# Side-chain changes in a nanobody against EutQ

The target is the ethanolamine utilization protein EutQ from Pseudomonadota, possibly a single domain of it.

Target sequence: MSVTLYRRAEVDFTLVDPAATPDGEYALARLIGVKQSATLGGGLVKFDNCSIEWTLLYDEILVVLSGRFRLRYGEQLENTVEAGPGDVLWLPNKTRLAYEGEKAELFFAVYPGNWRTLNGYPEV

Starting nanobody (VHH), numbered sequentially like the target: QVQLQESGGGLVQAGGSLRLSCAASGSIIRYYQPGWYRQAPGKQREFVAISAADFNLYAGSVKGRFTISRDNAKNTVYLQMNSLEPEDTAVYYCNVRNPVDSYWGQGTQVTVSA

Predicted complex (target, then binder):
């Protein structure tokens, strides 16, 4: 295993569920997965004019790189935090949330990176 | 495409019980976080319960009275509702989601009479 540089200009994003975001974008570039790391997962993600609900199965760190990011969280998604470039968010495991944004791009890291395997989901 | 079909709703007296079922097409429940949501007339839809892989979450208003469970072999999610109260009256919706997609059922009516 050696140091790897992921140049931003060469990163390919995959649209996630484009039928559910016809007027927006939810796209993911998974750079560090189970082939690269025994512990961490990470990559880049875009949110634009969308609201993606999820309950975490991992700890997550987000860094806003561009655009405007909004996180709703809590039992009924009753809490809101907004973040801009350079801001860092800590999202603990089991948080119920919704990811939202206006042309937002973020770095994400998750622990454990093999959370899909640990929870019976297929790896991607 | 995932299709969800709820069943088991109906009219029940306060203090009674109902069990809701949500059958999914295909063998997909294993790959999703299934959940139950409800909407009373004039109110926003609210979270009721989610079954994650090794833990469940409940809204505070139903904790201790409702139990979510799943049967991956039958591709079905259940909501056992005990000690029902008139405030539980709502249309109950099944949902399955993962980070990439989400699907909703058509809903089933639960009415709890005093």
């Amino acid at each position: 295993m050696s140091v790897t540089l992921y140049r931003r200009a060469e990163v390919d994003f995959t649209l996630v569920d484009p039928a559910a975001t016809p007027d927006g974008e939810y796209a993911l570039a998974r750079l560090i997965g189970v082939k690269q790391s025994a512990t961490l997962g990470g990559g880049l993600v875009k949110f634009d004019n969308c609201s993606i609900e999820w309950t975490l199965l991992y700890d997550e760190i987000l860094v806003v790189l561009s655009g405007r990011f909004r996180l709703r969280y809590g039992e009924q998604l009753e809490n809101t935090v907004e973040a801009g470039p350079g801001d860092v968010l800590w999202l603990p495991n089991k948080t119920r949330l919704a990811y939202e944004g206006e042309k937002a791009e973020l770095f994400f890291a998750v622990y454990p990176g093999n959370w899909r395997t640990l929870n019976g989901y297929p790896e991607v | 495409q995932v299709q969800l079909q709820e069943s088991g709703g109906g009219l029940v007296q306060a203090g009674g019980s109902l069990r809701l079922s949500c059958a999914a097409s295909g063998s997909i429940i294993r790959y999703y976080q299934p959940g139950w949501y409800r909407q009373a007339p004039g109110k926003q839809r609210e979270f009721v319960a989610i079954s994650a892989a090794d833990f469940n979450l409940y809204a505070g208003s139903v904790k201790g009275r409702f139990t979510i469970s799943r049967d991956n072999a039958k591709n079905t999610v259940y909501l056992q509702m005990n000690s029902l109260e008139p405030e539980d009256t709502a249309v109950y919706y099944c949902n399955v989601r993962n980070p990439v997609d989400s699907y909703w059922g058509q809903g089933t009516q639960v009415t709890v009479s005093a």

Every structure and outcome here is computed, so the verdicts reflect predictions and no affinity has been measured.

## p.Tyr58Arg/p.Pro99Val

How does the starting design fare with arginine at CDR2 position 58 and valine at CDR3 position 99?

The modelled interface deteriorates, and the starting design remains the current lead. In that lead, the binder's Pro99 rests against target Trp54 and hydrogen-bonds through its backbone to target Tyr26, while binder Tyr58 only grazes target Glu75. The candidate has no reliably placed complex, so its new contacts are unknown. Exchanging proline's ring for a branched side chain may reshape CDR3, but either change could be responsible.

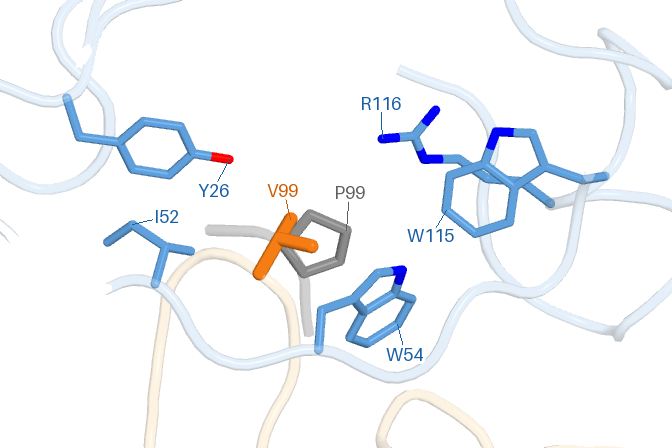
The p.Pro99Val site with target Tyr26, Trp54 and Trp115, showing the old side chain in gray, the new one in orange and target residues in blue. Dashes in these pictures mark polar contacts in a single prediction; the description keeps to bonds found in a majority of the models.

## p.Phe55Lys/p.Ala59Thr

What happens when CDR2 takes a lysine at 55 and a threonine at 59?

This pair is expected to hurt badly and is dropped. The binder's Phe55 lies against target Thr55, Leu57 and Lys94, and its Ala59 against target Glu75. With both replaced, the prediction settles on no convincing arrangement. A lysine at 55 would remove a flat hydrophobic surface and bring positive charge near target Lys94, a plausible cause, though the threonine may contribute too.

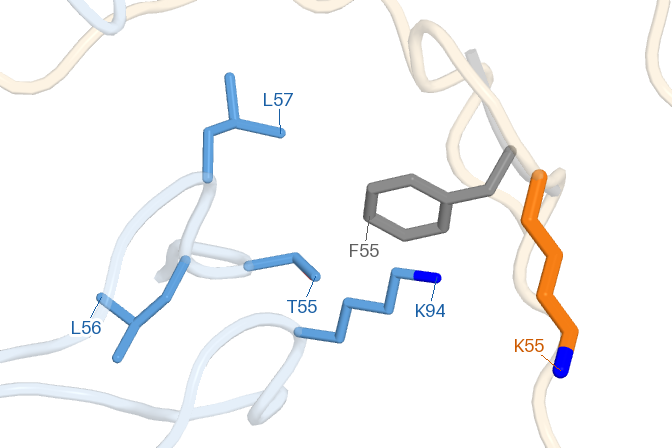
A close-up of p.Phe55Lys with target Thr55, Leu57 and Lys94.

## p.Ile50Val/p.Leu57Phe

What comes of shrinking one CDR2 side chain, Ile50, while enlarging another, Leu57?

The modelled interface holds about level, and the current lead stays. Binder Ile50 packs against target Arg96, whereas the shorter valine hardly reaches it. Binder Leu57 merely brushes target Thr55 and Lys94, but the phenylalanine presses on target Thr55, Glu75 and Arg96.

Contacts shift elsewhere too. Binder Tyr37 gains a hydrogen bond to target Glu53, and binder Tyr31 and Ala52 add packing. Meanwhile, binder Phe47 loses its hold on target Glu75 and Gln76, and binder Ala53 leaves target Asn119. Gains and losses appear to cancel.

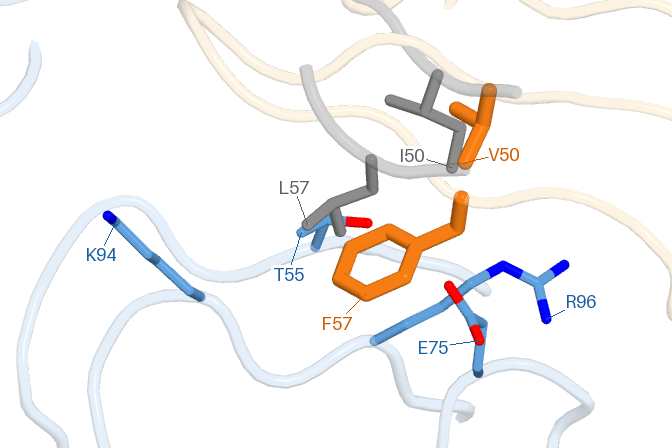
The changes p.Ile50Val/p.Leu57Phe with target Thr55, Glu75, Lys94 and Arg96.

## p.Gln33Thr/p.Pro99Ile

What is the effect of threonine at CDR1 position 33 together with isoleucine at 99?

The modelled interface deteriorates sharply, so neither change is kept. The binder's Gln33 packs along target Trp54 and Thr55 and hydrogen-bonds to the latter's backbone. Binder Pro99 also touches that tryptophan, so the pair alters two of its partners at once. No dependable binding geometry emerges. Threonine may be too short to reach the target strand, and isoleucine, like valine, branches close to the backbone, where it might constrain CDR3.

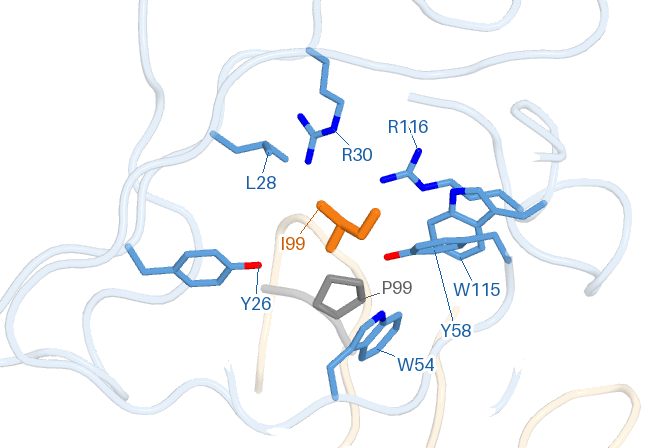
The p.Pro99Ile site with target Tyr26, Trp54, Tyr58 and Trp115.

## p.Val100Ile/p.Ser102Thr

Does adding one carbon to each of two CDR3 side chains matter?

It is expected to make little difference, and the current lead is unchanged. Binder Ile100 sits against target Val16 just as the valine does. Binder Ser102 has only a glancing contact with target Asp17, and threonine keeps no consistent contact. The extra bulk seems to find nothing new to cover.

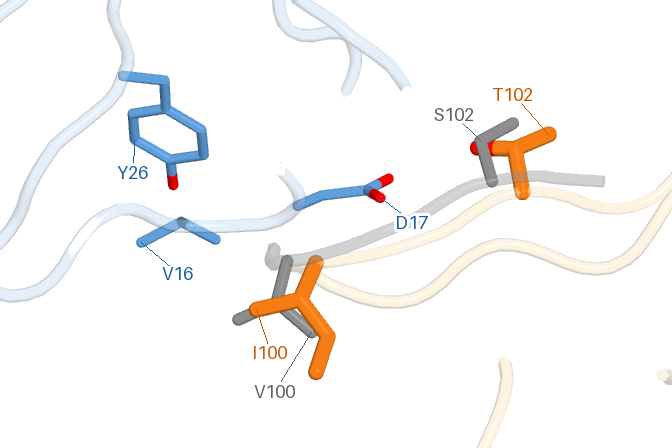
A view of p.Val100Ile/p.Ser102Thr with target Val16, Asp17 and Tyr26.

## p.Leu57Asn

How does a polar amide do in place of the binder's Leu57?

Asparagine is expected to hurt and is not carried forward. The leucine only skims target Thr55 and Lys94, yet without it the binder cannot be placed with confidence. Such light contacts do not explain the loss. Perhaps the hydrophobic side chain supports the shape of CDR2.

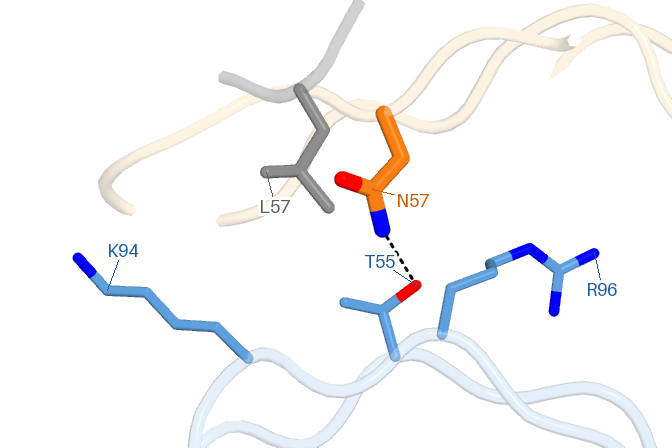
The change p.Leu57Asn with target Thr55, Lys94 and Arg96.

## p.Leu57Phe

What does phenylalanine at binder position 57 do when Ile50 is left in place?

The modelled interface deteriorates severely, and the starting design still leads. Leucine's faint contacts with target Thr55 and Lys94 give way to a complex too uncertain to interpret. The same phenylalanine is tolerated alongside p.Ile50Val, so the valine evidently compensates. Binder Ile50 in the lead and Phe57 in that earlier candidate each pack against target Arg96, which suggests that the two would compete for space.

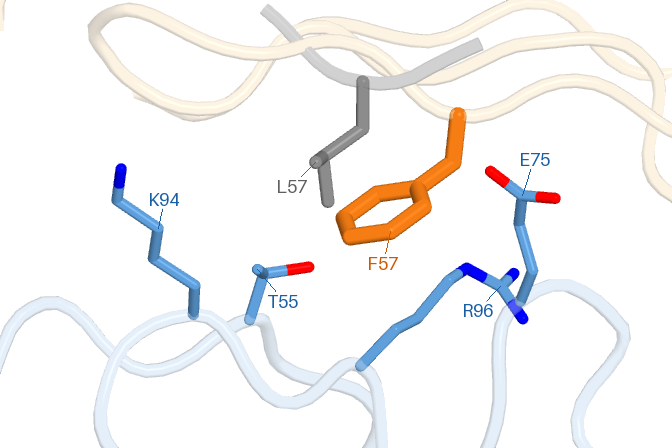
The change p.Leu57Phe with target Thr55, Glu75, Lys94 and Arg96.

## p.Gln33Tyr

What follows from putting an aromatic ring at binder position 33?

Tyrosine is expected to hurt greatly and is discarded. Glutamine's slim side chain lies along target Trp54 and Thr55, with a hydrogen bond to the Thr55 backbone. With tyrosine, no trustworthy pose is found. This single change shows that the position matters, probably because a rigid ring cannot reproduce glutamine's reach and bonding geometry.

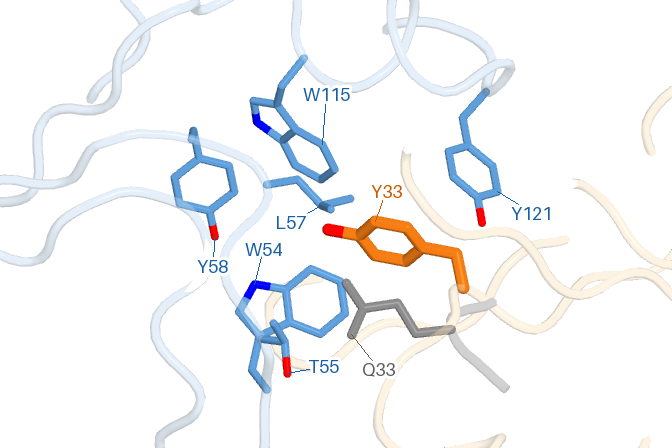
A close-up of p.Gln33Tyr with target Trp54, Thr55, Leu57 and Tyr121.

## p.Pro99Leu

How does leucine compare with proline at CDR3 position 99?

The modelled interface improves greatly, and this candidate becomes the current lead. Leucine retains the backbone hydrogen bond to target Tyr26 and the packing on target Trp54, and it also reaches Trp115 on a target helix. Elsewhere, binder Ala53 gains contact with target Leu57, while binder Asp101 comes close to the similarly charged target Asp17.

The likely benefit is hydrophobic contact with both tryptophans. Leucine branches farther from the backbone than valine or isoleucine, which may suit the site better, although those two appear only alongside other changes.

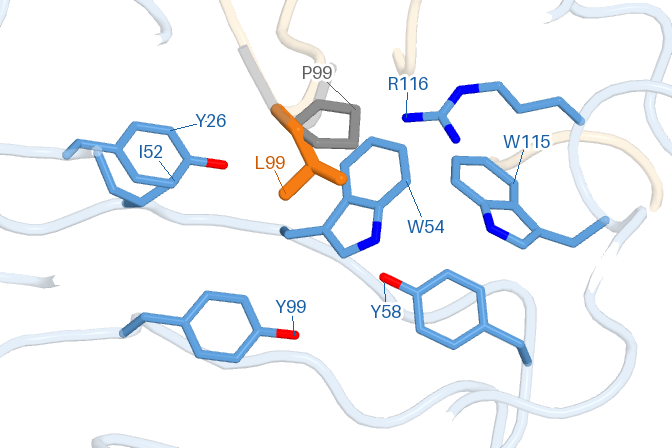
The p.Pro99Leu site with target Tyr26, Ile52, Trp54 and Trp115.

## p.Tyr31Phe/p.Leu99Ala

What results from removing the hydroxyl of CDR1 Tyr31 and trimming Leu99 to alanine?

Together they are expected to hurt substantially, so the current lead keeps both residues. Binder Phe31 preserves the tyrosine's packing on target Tyr121 and Pro122 and adds target Gly120. Binder Ala99, however, makes only marginal contact with target Tyr26, Trp54 and Trp115, and the backbone hydrogen bond is gone. The contacts point toward the alanine, without ruling out a cost from the missing hydroxyl.

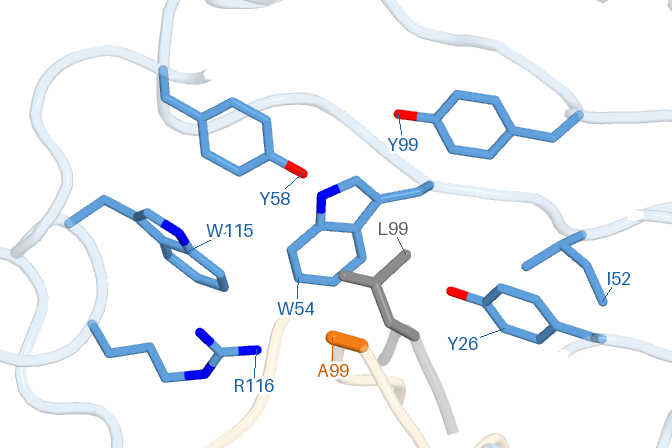
The p.Leu99Ala site with target Tyr26, Trp54, Trp115 and Arg116.

## p.Phe55Ser/p.Leu99Asp

How does the binder respond to serine at 55 and aspartate at 99?

A steep deterioration of the modelled interface rules this candidate out. In the current lead, Phe55 covers target Thr55, Leu57 and Lys94, and Leu99 meets target Trp54 and Trp115. With both replaced, the binder has no well-defined position. Serine offers little packing surface, and burying a carboxylate among tryptophans would be costly, so both changes are plausible causes.

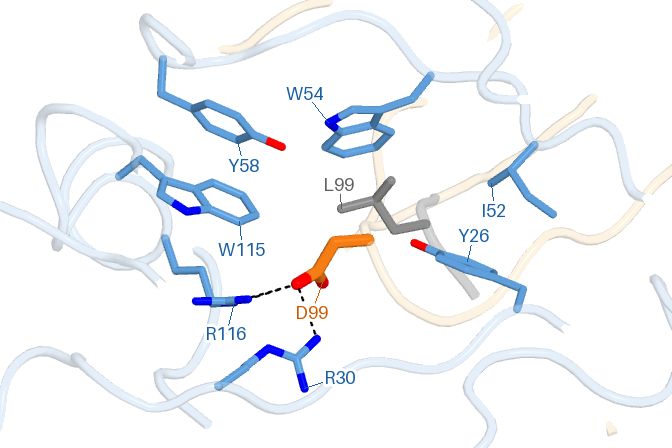
A view of p.Leu99Asp with target Tyr26, Trp54, Trp115 and Arg116.

## p.Ala53Ser/p.Val100Phe

What do a hydroxyl at CDR2 position 53 and a ring at CDR3 position 100 bring?

The modelled interface is essentially unchanged, and the current lead stands. Binder Ala53 packs against target Leu57 and Asn119. Serine adds a hydrogen bond to the asparagine but gives up the leucine contact. Binder Phe100, like valine and isoleucine there, simply rests on target Val16. A new hydrogen bond need not be a net gain, since it may only replace one made with water.

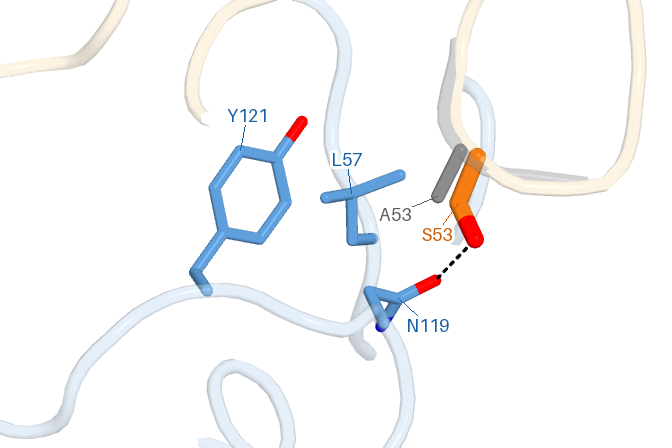
The change p.Ala53Ser with target Leu57, Asn119 and Tyr121.

## p.Tyr58Arg/p.Arg97Gly

What if the binder gains an arginine at 58 and loses the one at CDR3 position 97?

The exchange is expected to hurt heavily and is not adopted. Binder Arg97 packs against target Glu53 and forms a salt bridge with it, whereas glycine makes no lasting contact. Binder Arg58 grazes target Glu75, as the tyrosine does, without forming a replacement salt bridge. Binder Tyr32 gains a backbone hydrogen bond to target Tyr121, and binder Ala53 loses target Leu57. The missing charge pair is the likeliest explanation, though it is not isolated here.

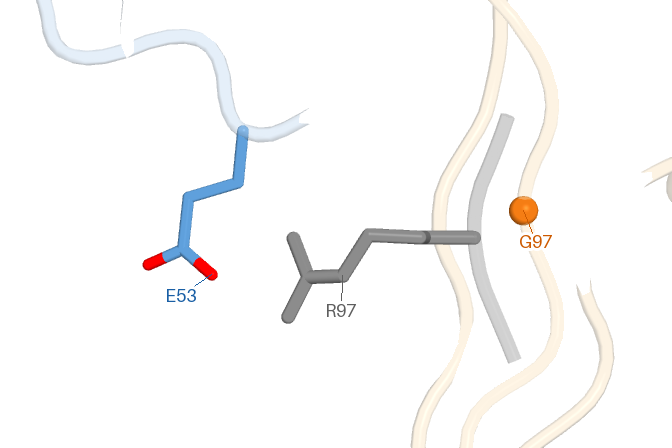
A close-up of p.Arg97Gly with target Glu53.

## p.Ala53Gly/p.Val100Gly

What happens when binder positions 53 and 100 both become glycine?

The pair is expected to help, and both glycines enter the current lead. Binder Ala53's packing on target Leu57 and Asn119 fades to a light touch, as does binder Val100's on target Val16. The only new packing is between binder Ala52 and target Thr55. These contacts do not readily explain the improvement. Glycine may let one or both loops settle more comfortably, but the credit cannot be divided.

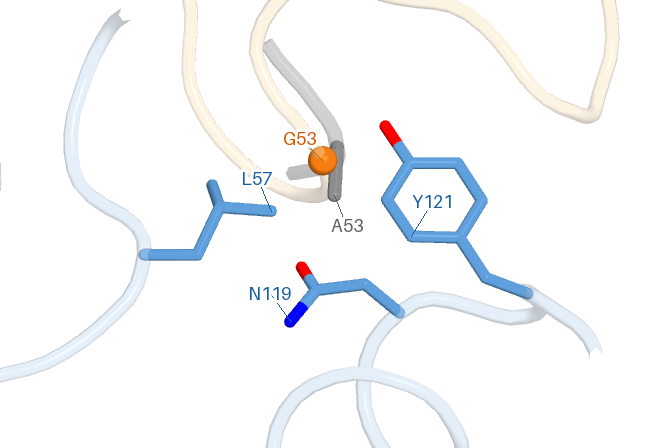
The p.Ala53Gly site with target Leu57, Asn119 and Tyr121.

## p.Ala52Pro/p.Asp101Ser

How do proline at CDR2 position 52 and serine at CDR3 position 101 affect the complex?

With these two, the modelled interface improves, making this candidate the current lead. Binder Pro52 keeps alanine's packing on target Thr55 and adds a backbone hydrogen bond to target Tyr121. Binder Ser101 hydrogen-bonds to target Asp17, where the aspartate placed one negative charge beside another. Binder Leu57 also now packs against target Arg96. Relief of repulsion and a stiffer CDR2 are both reasonable explanations, and either or both may apply.

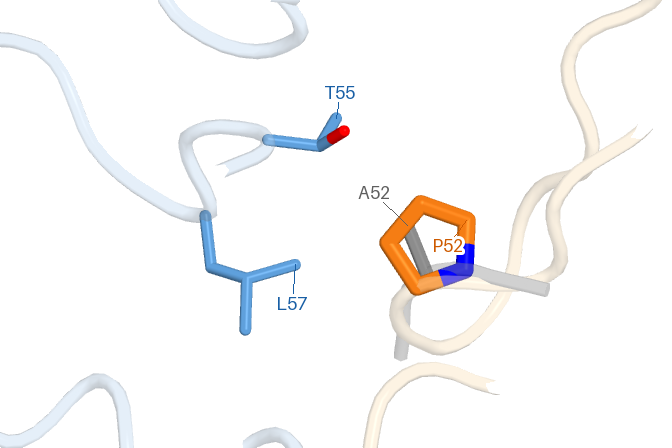
A view of p.Ala52Pro with target Thr55 and Leu57.

## p.Pro52Thr/p.Phe55Val

What is the result of putting the branched residues threonine and valine at CDR2 positions 52 and 55?

They are expected to hurt by a wide margin, leaving the current lead as it is. Binder Thr52 packs against target Thr55 and Leu57 but lacks proline's backbone hydrogen bond to target Tyr121. Binder Val55 retains target Lys94 and loses phenylalanine's contacts with target Thr55 and Leu57. Binder Leu57 also slips off target Arg96. The smaller side chain at 55 and an altered loop shape may both contribute.

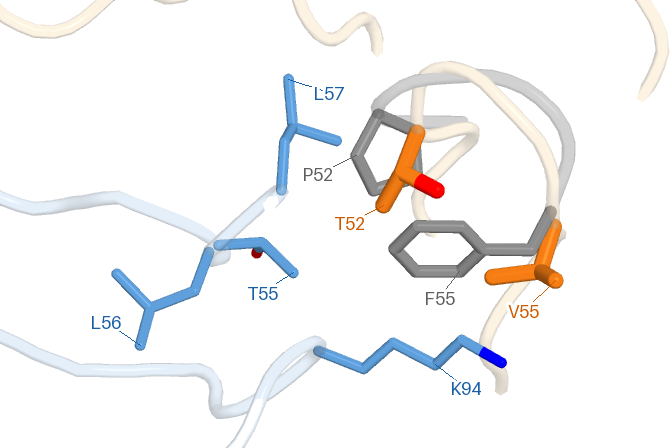
The changes p.Pro52Thr/p.Phe55Val with target Thr55, Leu57 and Lys94.

## The best design and what EutQ favors

The best design carries p.Ala52Pro/p.Ala53Gly/p.Pro99Leu/p.Val100Gly/p.Asp101Ser. Its modelled interface is confidently placed and greatly improved over the start.

Final sequence: QVQLQESGGGLVQAGGSLRLSCAASGSIIRYYQPGWYRQAPGKQREFVAISPGDFNLYAGSVKGRFTISRDNAKNTVYLQMNSLEPEDTAVYYCNVRNLGSSYWGQGTQVTVSA

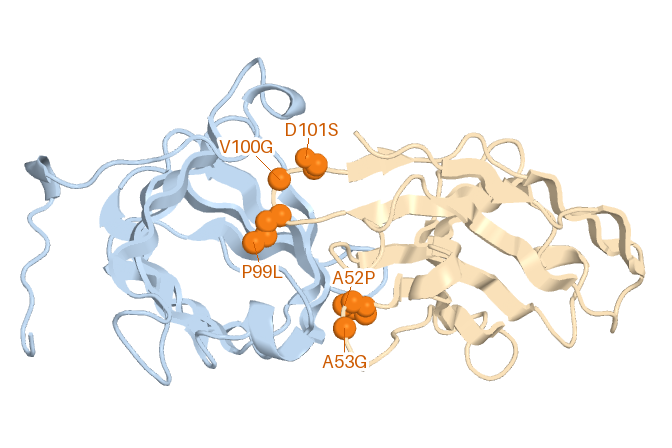
The whole final complex, with the target in pale blue, the binder in pale orange and side chains that differ from the start as orange spheres.

The predictions favor a binder anchored on the target strand that holds Glu53, Trp54 and Thr55. That calls for arginine at binder position 97 to pair with the glutamate, glutamine at 33 to bond to the strand's backbone, and leucine at 99 against the tryptophan. The leucine also reaches target Trp115 when first introduced, though Trp54 is its clear partner in the final model.

Around this core, they favor an aromatic ring at binder position 55 across target Thr55, Leu57 and Lys94, and leucine at binder position 57 against target Arg96. Binder Phe47, Ala59 and Gly60 hold the target loop around Glu75, and binder Tyr31 rests on target Pro122. Proline at binder position 52 with a neutral hydrogen-bonding serine at 101 is favored as a pair, as are glycines at 53 and 100. Extra bulk at 100 brings no evident benefit.

The clearest things to avoid in the binder are tyrosine at 33, asparagine at 57, and phenylalanine at 57 unless position 50 is made smaller. On the weaker evidence of paired changes, the predictions also disfavor losing the ring at 55 or the arginine at 97, placing a tiny or charged residue at 99, and keeping a negative charge beside target Asp17.